# Side-chain swaps in a minibinder against a Tctex-type dynein light chain

A lysine stands at one end of an exposed β-strand on the Tctex-type dynein light chain from Pythiaceae. Its long side chain offers a partner both a hydrocarbon stem and a positive charge. Here that partner is a 73-residue minibinder, altered by one or two swaps at a time. Every structure and every effect on binding described below is computed, not measured.

Target sequence: MPHNTKDFDFPLLKSDVTQIVQETVLSTLEGNAYDHKKVNDWTTTVAASCVDDLQKLSMNFKYIVTCFVRQRKGAGLELHSSSYWDEKTDGACIVSWENPTMSVVVSVYGIAITSSS

Starting binder sequence: DDTIQFRIERDADEDGGDDWSLYVAINRNDEDPFSESELRRILRSMADNVLSLIEADEDELYRKLRDALEKRR

This is the structural model for those sequences.
């Protein structure tokens, strides 16, 4: 069966998704220190820009993008991701970034659209 | 206009707790909306990452996500 539906296989997009997320985080946050007054604007910008870029990458998935920012008071965040996704078409891409004053985690969840017209 | 956006945050200035913000952007599809099982699977992945840090209850967050997805804007 030559049924390779790459357009509906989120794990095949993960390198592109990671690049989108990393570029967006850097362009938004690089050079900034944690600022409680700006963090809401930063998280909004990162998550919304990622959704827009993901739609341009592929319209075959429905997406949830989360952007978490926490003020860093010394020790950074230590996160260990264990994917519980057993679906071959769906997936998650978790990207962390930090600087001396803040820790950031961006999560992208892609669920393949199953309805067609 | 299929994108829904909402925020969950904790303001540390009020009680000296953690200062953090979580923003969620959702690209939904009206013909294939997110199911409860899909949302809970996503929430469990978040729990392995950030949700444990914010002491959030999965059922509470599911209700917030569901309510946000059911609103029309």
């Amino acid at each position: 069966m030559p049924h390779n539906t790459k357009d509906f296989d989120f794990p095949l997009l993960k390198s592109d998704v990671t690049q989108i997320v990393q570029e967006t985080v850097l362009s938004t946050l690089e050079g900034n220190a944690y600022d409680h007054k700006k963090v809401n604007d930063w998280t909004t910008t990162v998550a919304a820009s990622c959704v827009d870029d993901l739609q341009k990458l592929s319209m075959n998935f429905k997406y949830i993008v989360t952007c978490f920012v926490r003020q860093r008071k010394g020790a950074g965040l230590e996160l260990h991701s264990s994917s519980y996704w057993d679906e071959k078409t769906d997936g998650a891409c978790i990207v962390s970034w930090e600087n001396p004053t803040m820790s950031v985690v961006v999560s992208v969840y892609g669920i393949a659209i199953t309805s067609s017209s | 206009d299929d994108t829904i956006q909402f925020r969950i945050e904790r303001d540390a200035d009020e009680d000296g707790g953690d200062d953090w913000s979580l923003y969620v952007a959702i690209n939904r599809n009206d013909e294939d909306p997110f199911s409860e099982s899909e949302l809970r699977r996503i929430l469990r992945s978040m729990a392995d990452n950030v949700l444990s840090l914010i002491e959030a209850d999965e059922d509470e967050l599911y209700r917030k996500l569901r309510d946000a997805l059911e609103k029309r804007r």

The lysine is target K62, and it forms salt bridges with binder D32 and E38. Beside it, the binder's second strand pairs with the backbone of target Y63, V65, C67 and V69. Binder positions 21, 23, 25 and 27 face a target helix bearing T43, T44, A47 and V51. On the other side of the sheet, the binder's first helix covers target I64, T66, F68 and Y109.

Each variant is compared with the parent, meaning the best design up to that point.

## D19Y

The predicted effect of D19Y is neutral, and the parent stays. In the loop before the binder's second strand, D19 hydrogen-bonds to target Y34 and H36 and to the Q71 backbone. Tyrosine gives up these bonds and rests against target Y34, H36 and V39, apparently an even trade.

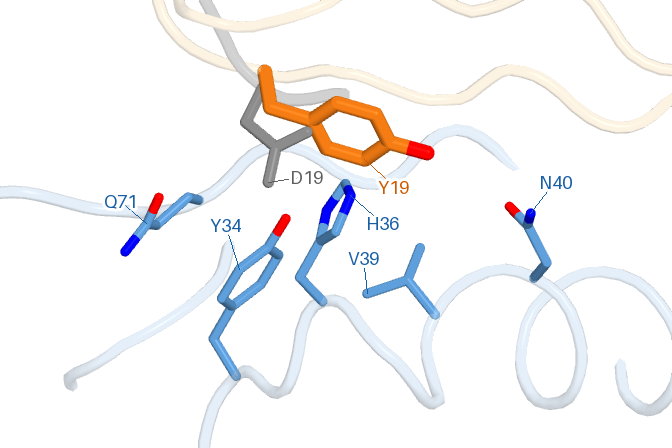
D19Y beside target Y34, H36 and V39, with the old side chain gray, the new one orange and target residues blue. Only one of the repeated predictions is pictured each time, with dashes for its possible hydrogen bonds; a bond that most other predictions lack is treated as absent in the text.

## S21G and M46Q

Together, S21G and M46Q are computed to be unfavorable and are dropped. Glycine keeps the strand's backbone pairing with target V69 but loses serine's contact with V39 and hydrogen bond to N40. In the binder helix, glutamine replaces methionine's packing against target T66 and Y109 with a hydrogen bond to T66. A more flexible strand or a partly buried amide could each explain the result.

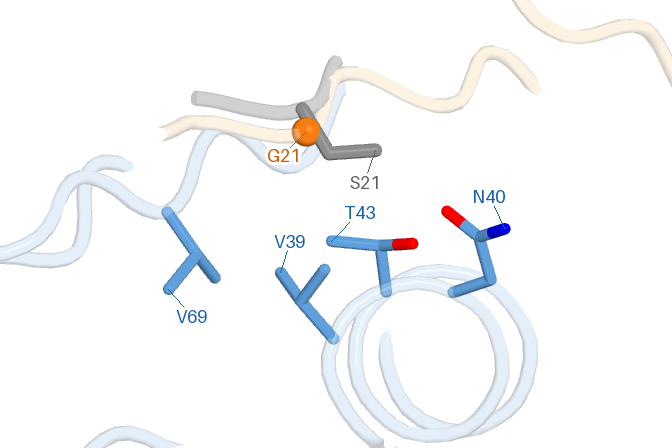
S21G near target V39, N40 and V69.

## N27Y

N27Y performs about as well as the parent in silico and is not kept. At the end of the binder's second strand, tyrosine touches target V51, Q55 and Y63 as asparagine does, and adds a hydrogen bond to Q55. Losses elsewhere, including binder A25's contact with target A47, may offset that addition.

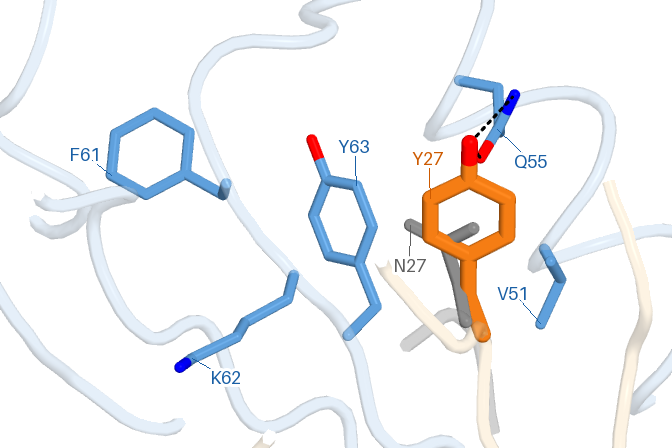
N27Y among target V51, Q55 and Y63.

## Y23S

The Y23S variant is predicted to bind more tightly and becomes the parent. In the middle of the binder strand, tyrosine lies across target T43, T44 and A47, whereas serine hydrogen-bonds to T43 and T44. The neighbors adjust: binder Q5 reaches target T44 and A48, and binder S21 bonds to T43, while binder R7 loses bonds to T44 and the N40 backbone. A short hydroxyl side chain seems to match these threonines better than a bulky ring.

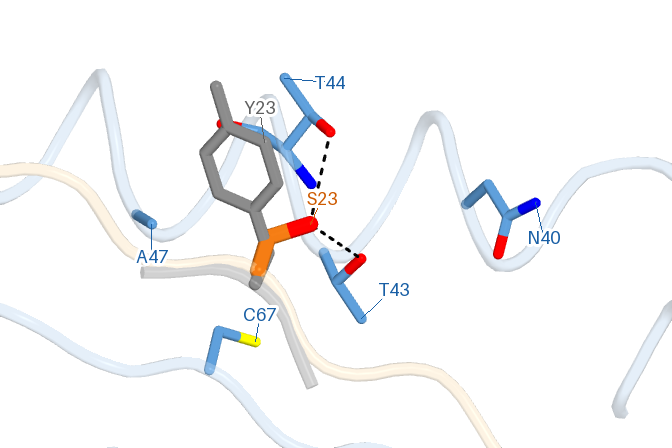
Y23S facing target T43, T44 and A47.

## N27A

N27A outperforms the parent in silico and is carried forward with Y23S. Alanine keeps asparagine's packing against target Q55 and Y63, along with the backbone pairing to Y63. The contacts therefore do not explain the gain.

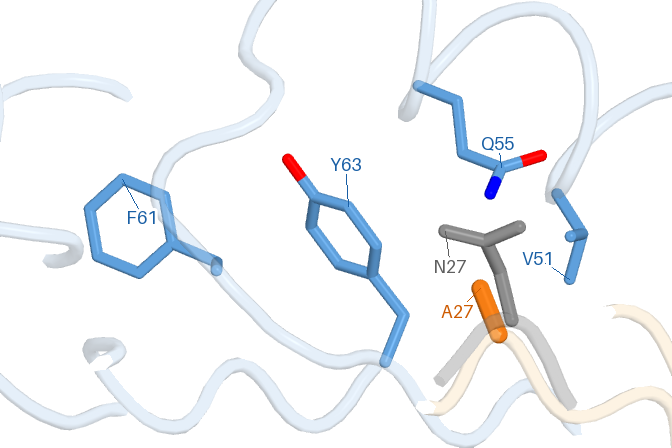
N27A next to target Q55 and Y63.

## S23L and I42M

For S23L with I42M, the predicted effect is negative, and neither swap is kept. Leucine touches target T43 and T44, but its side chain cannot hydrogen-bond to them. In the binder helix, methionine retains target I64 and exchanges W85 and Y109 for I111. Losing the serine hydroxyl is a plausible cost, although the helix swap may contribute.

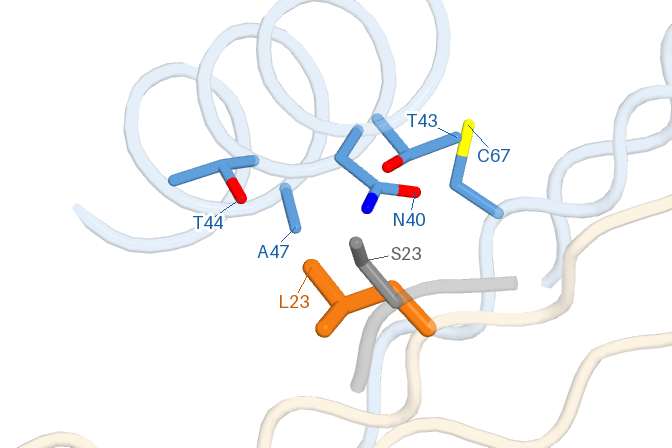
S23L opposite target T43 and T44.

## I26V and D32L

The variant with I26V and D32L is predicted to bind more weakly and is set aside. Binder strand position 26 contacts target I64 with either side chain. The binder loop changes more: D32 has a salt bridge to target K62 and hydrogen bonds to K62 and T114, while leucine merely lies against K62 and I113. These polar losses are the likelier cause.

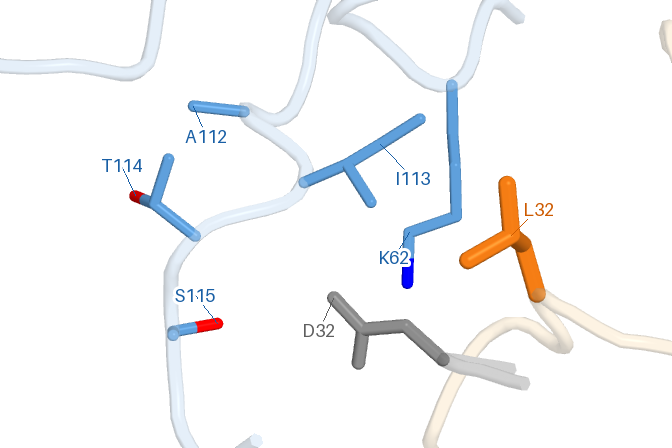
D32L beside target K62, I113 and T114.

## E38V

E38V underperforms in silico, so the glutamate remains. From the binder helix, valine still touches target I111 but cannot form the salt bridge with K62. Some packing elsewhere also disappears, including that of binder A25 against target V51. Nonpolar contact with I111 appears insufficient to replace the charge pair.

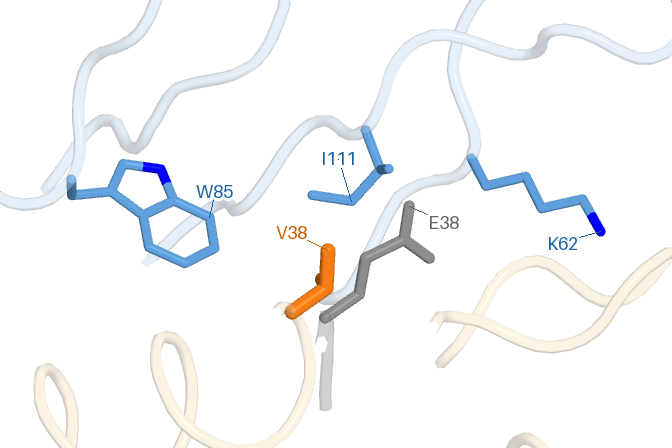
E38V near target K62, W85 and I111.

## R41K

R41K is computed to make little difference and is not adopted. Arginine in the binder helix contacts target W85 and forms salt bridges with E87 and D90, whereas lysine finds no lasting partner on the target. These bridges seem to contribute little, perhaps because water competes well for the charges.

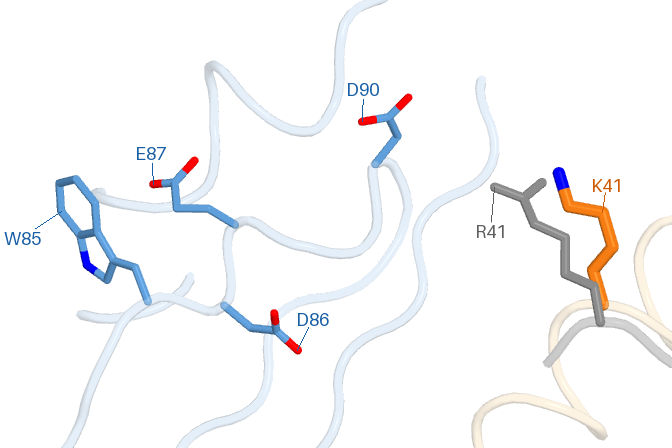
R41K with target W85, E87 and D90.

## Q5V

With Q5V, predicted binding is essentially unchanged, and the parent stands. Glutamine and valine both reach target A48 from the binder's first strand, suggesting that this contact has no need of an amide.

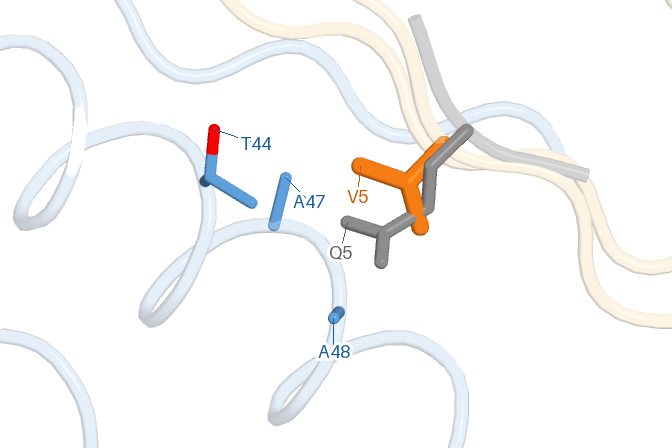
Q5V near target T44, A47 and A48.

## E38W

E38W is computed to be unfavorable and is discarded. Tryptophan keeps the contact with target I111 but loses the salt bridge to K62, and binder D32 loses its backbone hydrogen bond to that lysine. Small and large uncharged replacements both fall short, which points to charge as the useful property of binder E38.

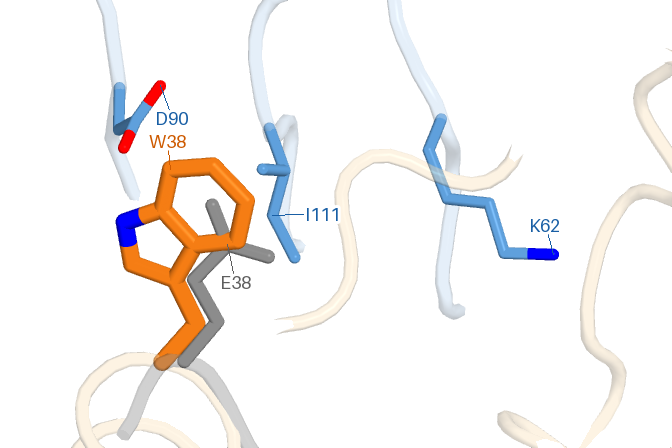
E38W among target K62, D90 and I111.

## I42V

The I42V variant is about level with the parent in silico and is not retained. Although one carbon shorter, valine still reaches target I64, W85 and Y109 from the binder helix. This nonpolar patch seems to allow some slack.

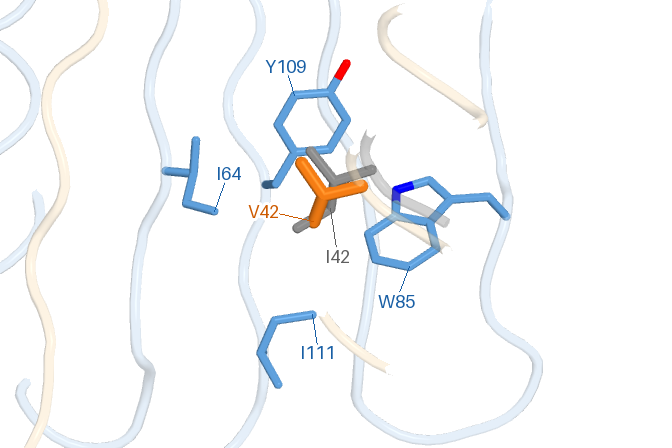
I42V against target I64, W85 and Y109.

## D32N

The predicted effect of D32N is negative, and aspartate stays. Asparagine preserves the packing against target I113 but loses the salt bridge to K62 and the hydrogen bonds to K62 and T114. Because this lone swap removes the charge with little change in shape, it suggests that the carboxylate holds the binder loop in place.

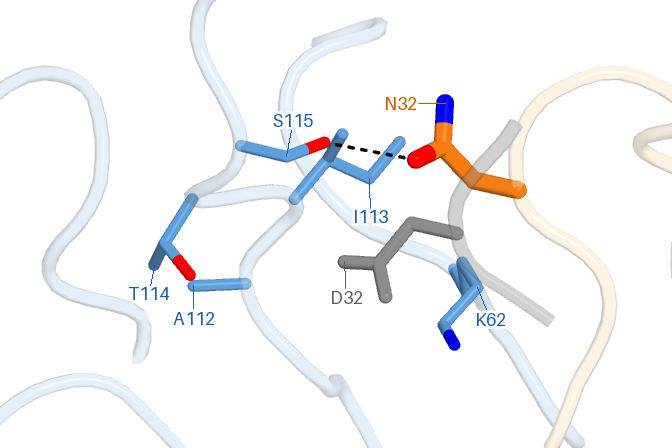
D32N next to target K62, I113 and T114.

## A25V and M46A

The combination of A25V and M46A is computed to be favorable, and both swaps join the parent. On the binder strand, valine keeps alanine's contacts with target A47 and V51 and adds A48. In the binder helix, alanine gives up methionine's packing against target T66 and Y109, but its backbone hydrogen-bonds to Y109, and binder N49 gains bonds to target S107 and Y109.

Valine suits β-strands and may fill the space over the target's alanines, while a smaller residue 46 may let the binder helix settle. Neither swap is tested alone, so the credit cannot be divided.

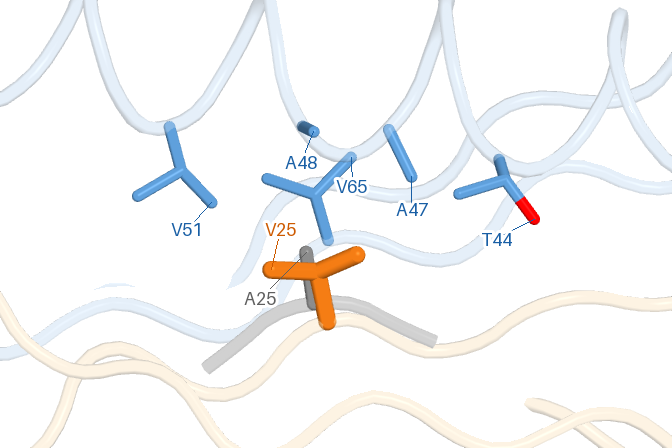
A25V facing target A47, A48 and V51.

## F34W and I42Y

F34W with I42Y leaves predicted binding about where it is, and the pair is not kept. In the binder loop, tryptophan covers the same target residues as phenylalanine: K62, Y63, I64 and I111. Tyrosine at binder position 42 retains target I64 and Y109, adds T89 and I111, and hydrogen-bonds to D90. There appears to be room for larger rings, but the added contacts bring no evident benefit.

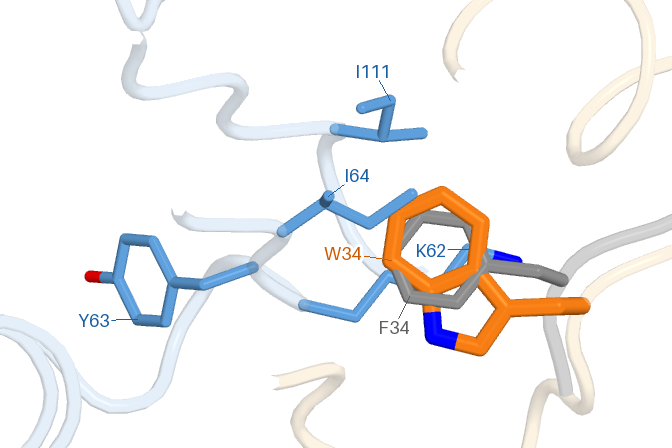
F34W over target K62, Y63, I64 and I111.

## D32V and V50L

The variant carrying D32V and V50L is predicted to bind far more weakly and is rejected. Valine touches target K62 and I113 but lacks aspartate's salt bridge and hydrogen bonds. In the binder helix, leucine keeps target F68 and loses V105, and binder S45 no longer bonds to target Y109. The direction agrees with the other D32 replacements, but the size of the drop could reflect either swap or both.

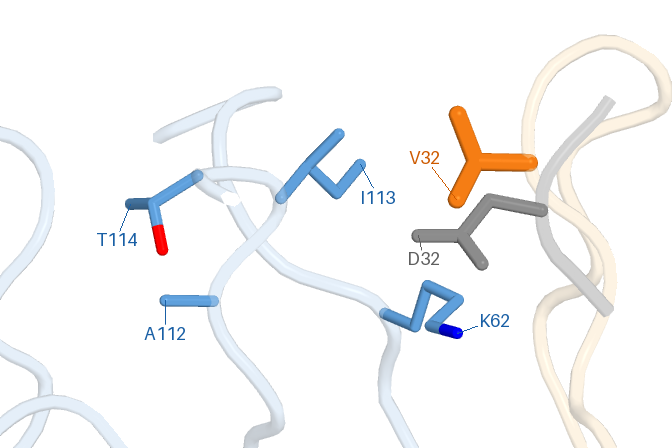
D32V near target K62, I113 and T114.

## S21A

S21A is computed to be roughly neutral, leaving the parent in place. Alanine loses the hydrogen bond to target N40 while keeping the contact with V39 and the backbone pairing with V69. The N40 bond thus seems dispensable, and its loss is unlikely to account by itself for the result of S21G with M46Q.

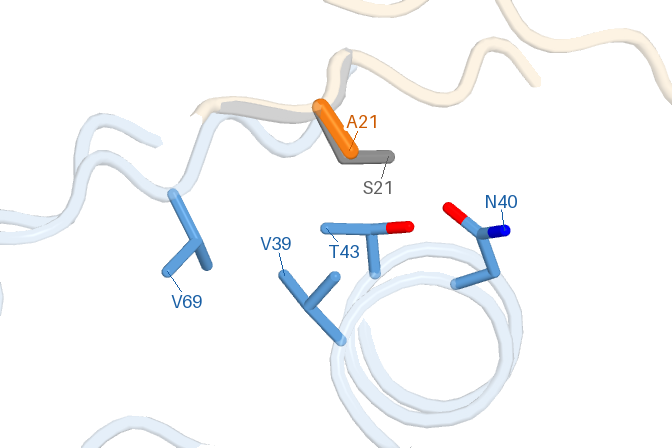
S21A beside target V39, N40 and V69.

## The design with Y23S, A25V, N27A and M46A

The best design overall carries these four swaps and outperforms the starting binder in silico by a wide margin. Its interface is modelled with confidence.

Final binder sequence: DDTIQFRIERDADEDGGDDWSLSVVIARNDEDPFSESELRRILRSAADNVLSLIEADEDELYRKLRDALEKRR

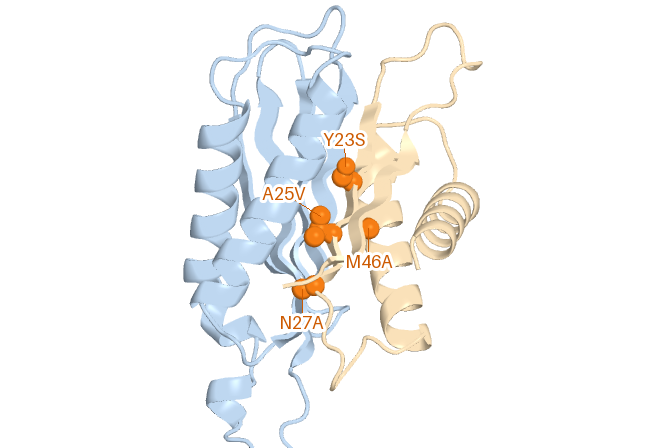
The final complex, with the target pale blue, the binder pale orange and the side chains that differ from the start as orange spheres.

## What this target wants from a binder

The predictions favor a binder strand paired along target Y63 to V69, with compact side chains facing the target helix. That means serine at binder position 23 for target T43 and T44, and alanine at 27. Valine at 25, over target A47, A48 and V51, is favored in combination with alanine at 46.

Around target K62, the predictions favor acidic residues at binder positions 32 and 38. Across the sheet, binder F34 and I42 cover target I64, while binder W20, L22, V50, L53 and I54 surround target F68, although most of that hydrophobic cluster goes untested. Binder positions 5, 19, 21, 34, 41 and 42 each tolerate at least one replacement without a predicted gain.

The clearest thing to avoid is removing the negative charge from binder D32 or E38. Bulky side chains at 23 are also disfavored, while glycine at 21, glutamine at 46 and leucine at 50 are suspect only on the evidence of paired swaps.